A minibinder against a bacterial DUF779 domain-containing protein

A tryptophan sat on a helix at one edge of this site, on a DUF779 domain-containing protein from bacteria. Beside it ran strands bearing both hydrophobic and acidic side chains, bordered by a cysteine-rich loop. Every structure and outcome described here was computed, and none was measured.

The target sequence: MSVPDTHATHGPVPPAAANRALTEAEVGLVRHMLGNGNADAQQYLGQLDLLEVTPWRCGCGCSSIDFQVRGRPPAPAGVHILGDVVFGTGDDLAGIFIFSSQSMLSGIEVVGLTGAAPSFLPSPDMLRPWSDAAGTGTG

The 64-residue starting binder: QSSFEKLLELLMKSPSFRRFFRRFRDDEGEKPTEVIRFMSRAAEALGLDVTEEELYEVYEELRQ

Co-folded model of the target and the binder:
Amino acid sequence: MSVPDTHATHGPVPPAAANRALTEAEVGLVRHMLGNGNADAQQYLGQLDLLEVTPWRCGCGCSSIDFQVRGRPPAPAGVHILGDVVFGTGDDLAGIFIFSSQSMLSGIEVVGLTGAAPSFLPSPDMLRPWSDAAGTGTG
Amino acid sequence: QSSFEKLLELLMKSPSFRRFFRRFRDDEGEKPTEVIRFMSRAAEALGLDVTEEELYEVYEELRQ
């Protein structure tokens, strides 16, 4: 960081910059997690066509992403988990969940359970229920 | 080292998990049931035997 850099264009100024469209992989992941989520989750499928990814990035380098529903303000703080599962094994075991706040899809959180969170979002094929992880592998 | 302490150390090393806690401020004054449920599932997956009370203590330490 040099002294000549006099603007905060490089800092965390996410809202005004630009949301982006979800990638095809991200759409598939969201649809999968909502479709296999809890009783509340399927009601959120209607928001998928309006969903954008904000420019927010976790400082840790993990793959967690924030959503904004087009035409609405950014979702407020709060977490209502709509579905949660695991992926990876051993030193790469991670939890992943999709959540809402105030009835707006708000993000996907990826949490490293044995170390750092992975820097990628899993494909639906990698997802396993918690029951497959709990006491069924190397223990 | 107890299972509780091992879980706390693992979770404290996860920057994304610490950001996760900062997102729960809207639940101030109420127990963060969904966070505790997620932590319980994480503990079970790791083969750690922890109580709900111990998990709540972890949550409170991470909030501060």

The binder's second helix lay along the target's C60, E109 and V111, while its third reached from the target's H80 to that tryptophan, W130. All mutations were in the binder, and each variant was built on the running best and compared with it.

The first variant, F17->K, replaced a second-helix phenylalanine that rested on the target's V111. Predicted affinity was essentially unchanged. Lysine still touched V111, probably through its hydrocarbon stem, so the ring seemed dispensable in this pose. The starting design stayed.

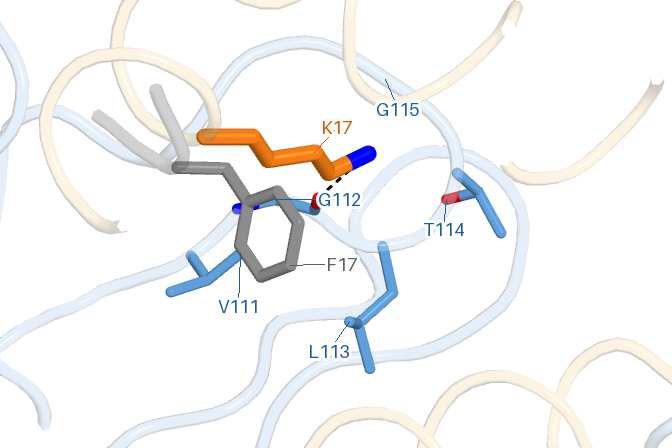
F17->K near target V111 and L113, with the old side chain gray, the new one orange and target residues blue. Dashes in these pictures mark polar contacts in a single prediction; only those that persist from model to model count as bonds in the text.

Next came L10->V in the first helix and E44->F in the third. The leucine had grazed the target's L113, and the glutamate its A134 and G135. Predicted affinity held level. Valine settled against L113 and phenylalanine against the target's S131 and A134, but these peripheral contacts apparently added little, and neither mutation was kept.

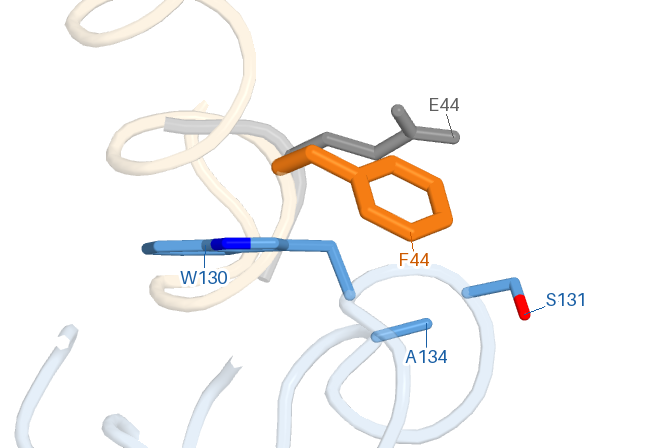
E44->F beside target W130, S131 and A134.

R41->V and A45->W changed two third-helix residues that leaned on the target's W130; the arginine also formed a salt bridge with the target's D84. Predicted affinity decreased, and the pair was dropped. The binder could not be placed reliably. Crowding by the large tryptophan was one possible cause, and the loss of arginine's reach was another.

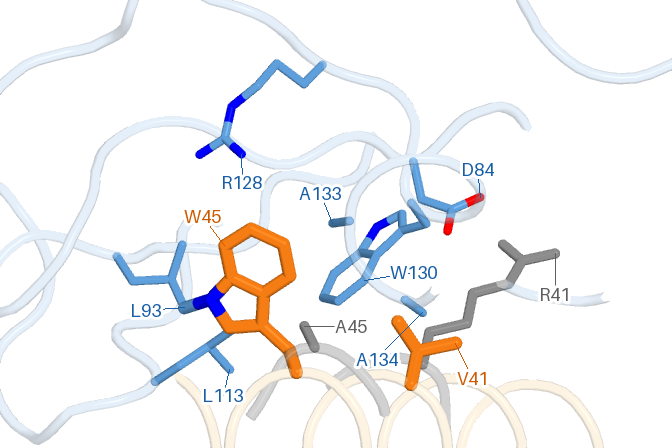
R41->V and A45->W near target D84, W130 and A133.

With F17->E, the ring against the target's V111 gave way to an acid. This made no appreciable difference to predicted affinity. Glutamate found no lasting partner, while the binder's F38 gained contacts with the target's D84 and G95, perhaps compensating. The running best stood.

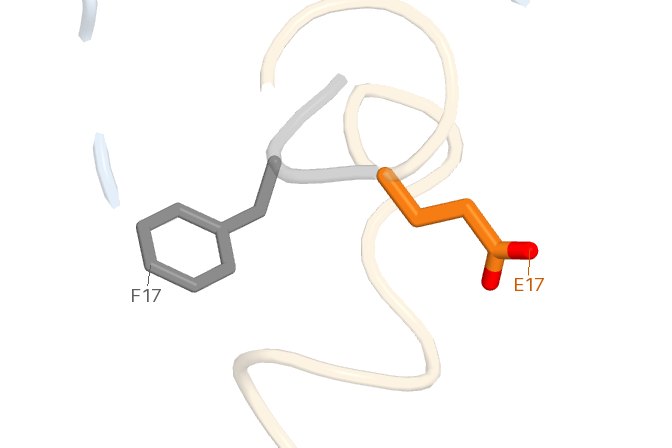
F17->E, with the old binder laid onto the new pose and no target residue near enough to draw.

R41->L, on its own, replaced the arginine that touched the target's D84 and W130. Predicted affinity stayed about the same, and the mutation was not kept. Leucine gave up the salt bridge but still met W130, suggesting that the charge pair was optional here. That cast some suspicion on the earlier A45->W, although valine at 41 was never tested alone.

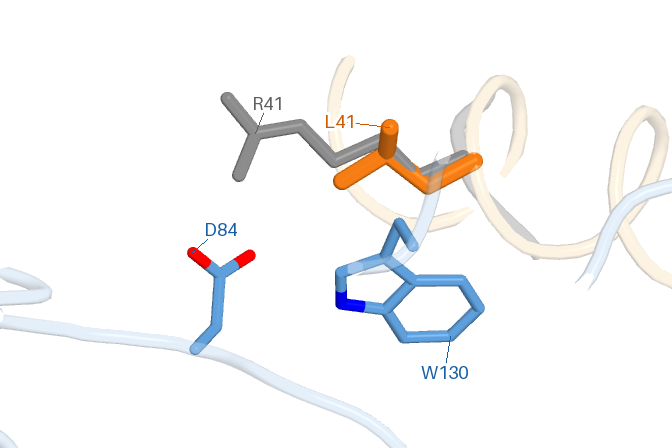
R41->L beside target D84 and W130.

Another third-helix variant combined E34->F with A42->L. The glutamate had hydrogen-bonded to the target's H80 and the backbone of I81, and the alanine had touched W130. Again predicted affinity hardly moved. Phenylalanine lay against the target's I81 and F97, and leucine spanned its L113 and W130. Hydrophobic contact may have offset the lost hydrogen bonds. Neither was carried forward.

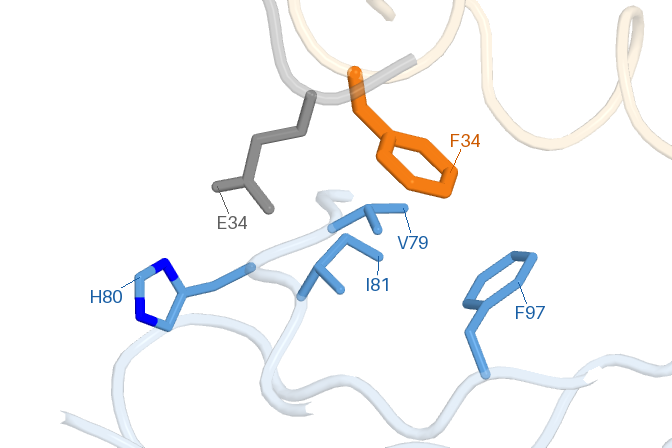
E34->F near target H80, I81 and F97.

D26->L altered a loop residue with no regular partner, while F38->L removed a third-helix ring lying among the target's F97, V111 and W130. The result was a decrease in predicted affinity, with no dependable pose, and both were discarded. Leucine may have been too small to bridge those three residues, though the loop mutation could also have contributed.

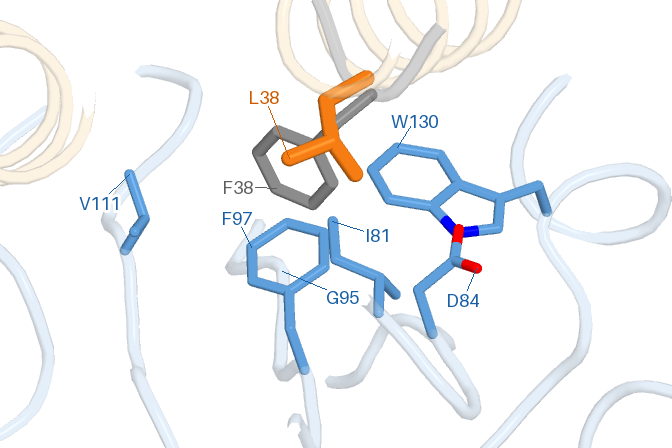
F38->L among target F97, V111 and W130.

G29->E changed a loop glycine with no stable target contact, and E34->D shortened the acid bonded to the target's H80 and I81 backbone. Predicted affinity increased greatly, and this became the running best. Aspartate kept both hydrogen bonds, E29 found no steady partner, and the pose shifted. The binder's L10 now rested on the target's L113, and its S16 exchanged the target's C62 and V110 for contact with C58 and a hydrogen bond to E109. A shorter acid might have drawn the helix into a better seat, or replacing glycine might have stiffened the loop; the two were never separated.

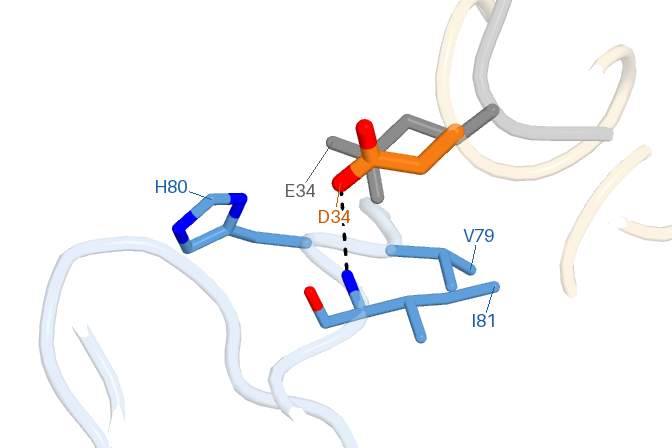
E34->D beside target V79, H80 and I81.

On that background, A45->I and L46->H replaced third-helix residues that touched the target's W130 and A133, and its L113, respectively. Predicted affinity decreased sharply, so neither was kept. Isoleucine reached the target's L93 but lost W130, and histidine hydrogen-bonded to the L113 backbone. The pose moved, and the binder's L10, P15 and S16 all lost contacts. Extra bulk or polarity at this end probably unseated the binder.

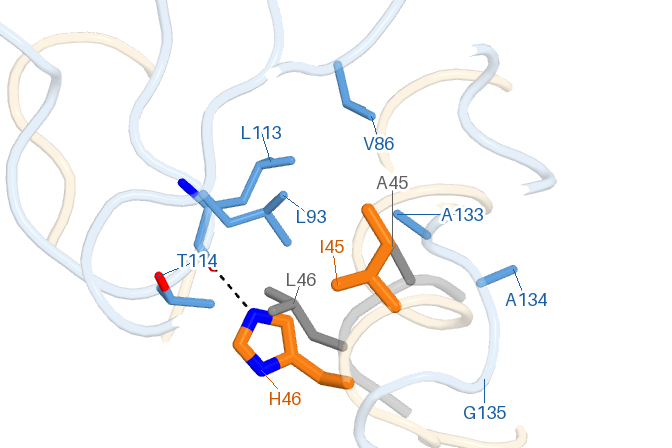
A45->I and L46->H near target L93, L113, T114 and A133.

R19->K exchanged a second-helix arginine that lay against the target's W56 and paired with its D66. Predicted affinity decreased, and arginine stayed. Lysine retained both partners, so the contacts offered little explanation, although the binder's F17 lost touch with the target's F97. Arginine's flat guanidinium group may have suited the tryptophan and carboxylate better.

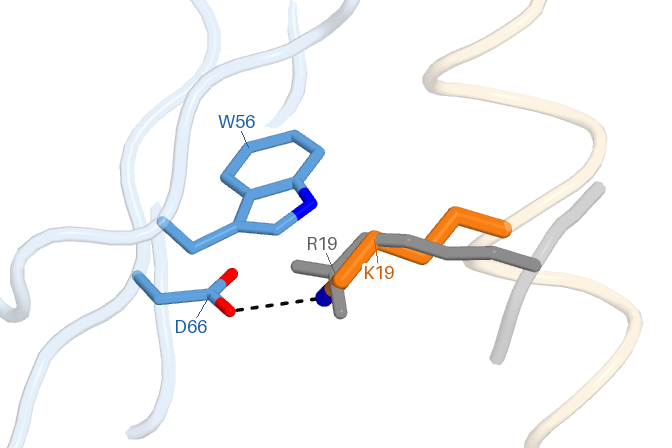
R19->K beside target W56 and D66.

F17->I and F38->Y changed two rings together. In this pose F17 touched the target's F97 and V111, with a backbone hydrogen bond to E109, while F38 nestled among its D84, G95, F97, V111 and W130. A large decrease in predicted affinity followed, with no trustworthy placement, and the pair was dropped. Tyrosine's hydroxyl may not have fitted that enclosed spot. However, the earlier tolerance at 17 belonged to a different pose, so isoleucine remained a suspect too.

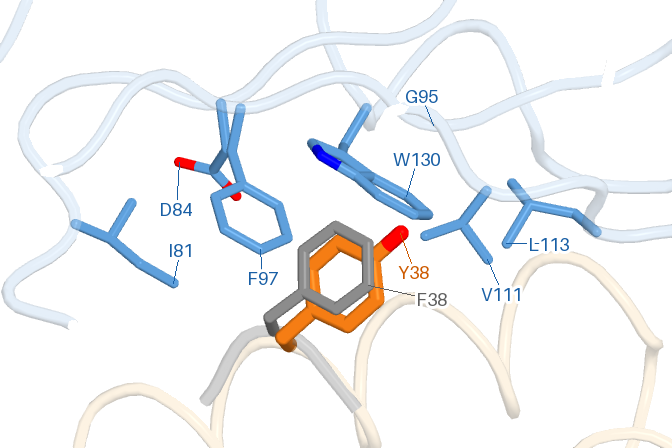
F38->Y among target D84, G95, F97, V111 and W130.

D34->N neutralized the acid bonded to the target's H80 and I81 backbone, and A45->T enlarged the alanine against its W130 and A133. Predicted affinity decreased steeply, leaving the running best in place. Asparagine held I81 but lost H80. Threonine kept alanine's partners and added backbone hydrogen bonds to the target's tail, while the binder's A42 came off W130. Either the missing charge or the branched side chain could have been responsible.

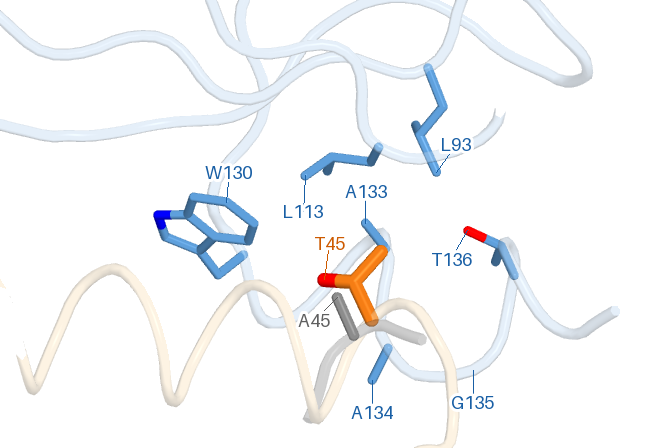
A45->T near target W130, A133 and G135.

F20->K replaced a second-helix ring that rested on the target's V79 and F99. Predicted affinity increased, making this the running best. Lysine kept both contacts and added a salt bridge to the target's E109. It probably suited this mixed surface by laying its stem over the hydrophobic residues and bringing its charge to the acid.

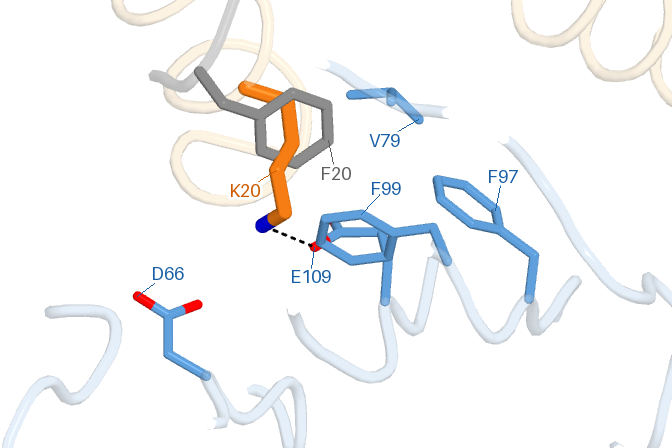
F20->K near target V79, F99 and E109.

K20->L then replaced the lysine touching the target's V79, F99 and E109, alongside I36->V at a third-helix position with no consistent target contact. There was a large decrease in predicted affinity, and both were rejected. Leucine kept those neighbors and added the target's F97, but could form no salt bridge. That fitted a preference for positive charge at 20, though the smaller valine might also have loosened the binder's own fold.

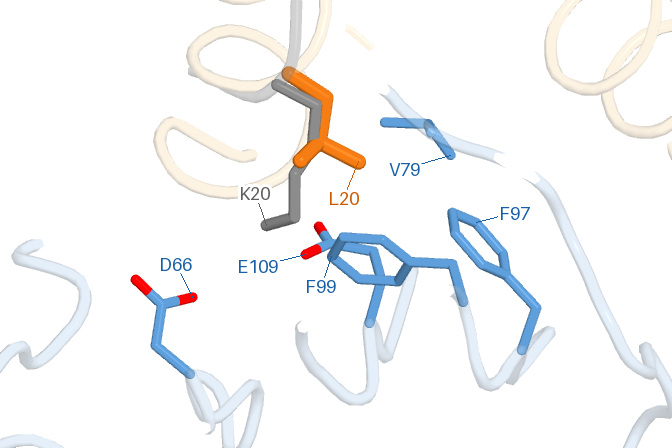
K20->L near target V79, F97, F99 and E109.

A42->V enlarged the third-helix alanine against the target's W130. Predicted affinity remained much as before, and alanine was retained. Valine also reached the target's L113, as leucine had, suggesting spare room here but little reward for filling it.

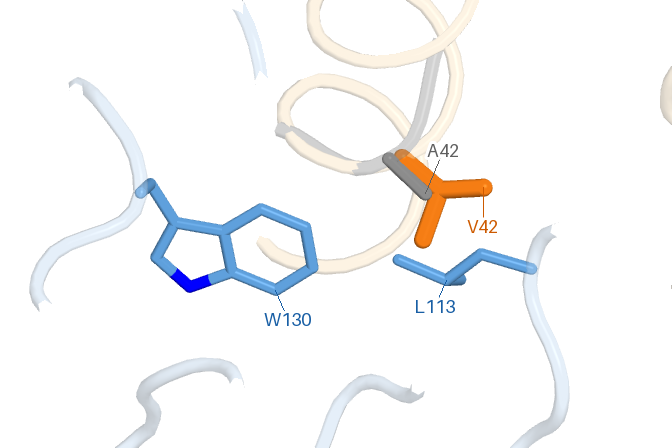
A42->V beside target L113 and W130.

S14->N and K31->D changed two loop residues: the serine had only brushed the target's E109, and the lysine had no regular partner. Predicted affinity increased, and both were carried forward. Asparagine touched the target's V111 and hydrogen-bonded to the G112 backbone, while D31 made no persistent contact. The longer amide offered a plausible explanation, but an indirect effect of the charge reversal could not be excluded.

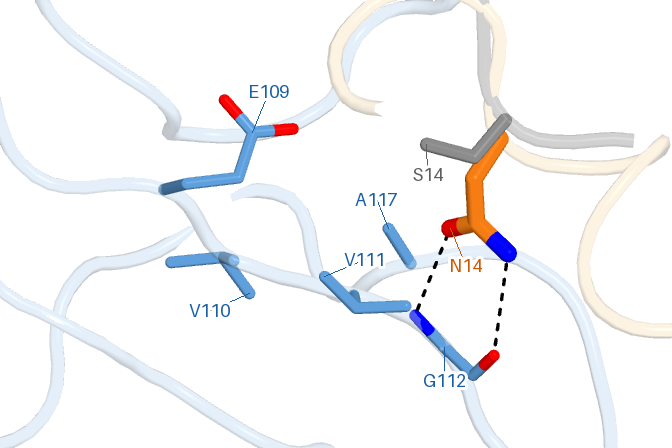
S14->N near target E109, V111 and G112.

That variant was the best overall, carrying S14->N, F20->K, G29->E, K31->D and E34->D. Its modelled interface was confident, and its predicted affinity had increased greatly over the start.

The final sequence: QSSFEKLLELLMKNPSFRRKFRRFRDDEEEDPTDVIRFMSRAAEALGLDVTEEELYEVYEELRQ

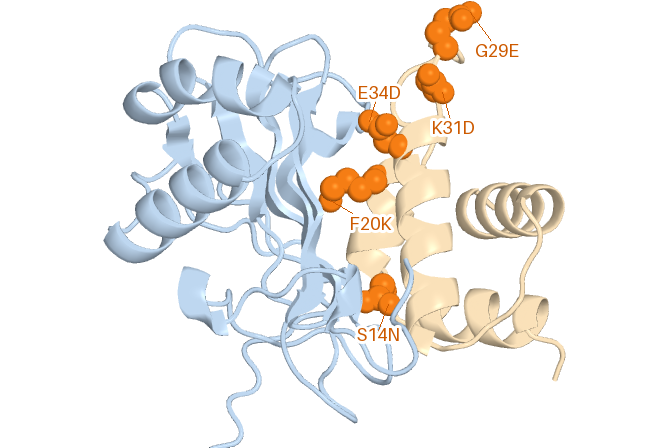
The final complex, with the target pale blue, the binder pale orange and side chains differing from the start as orange spheres.

What, then, did this target want? The predictions favored a hydrophobic center, with the binder's F38 among the target's F97, V111 and W130, supported by binder F17, L10 and L46. Around it they favored well-placed polar groups: arginine at 19 for the target's W56 and D66, lysine at 20 for its E109, and serine at 16 for its S64 and E109. Aspartate at 34, facing the target's H80 and I81, and asparagine at 14, facing its G112 backbone, also belonged to improved variants, though each arrived with a loop mutation that shared the credit.

Positions 41 and 42, and 17 in the starting pose, allowed some variety, and extra hydrophobic contact alone brought no predicted gain. The predictions argued against lysine at 19 and, less firmly because those mutations came in pairs, against replacing F38, enlarging A45, putting histidine at 46, or removing the charges of K20 and D34.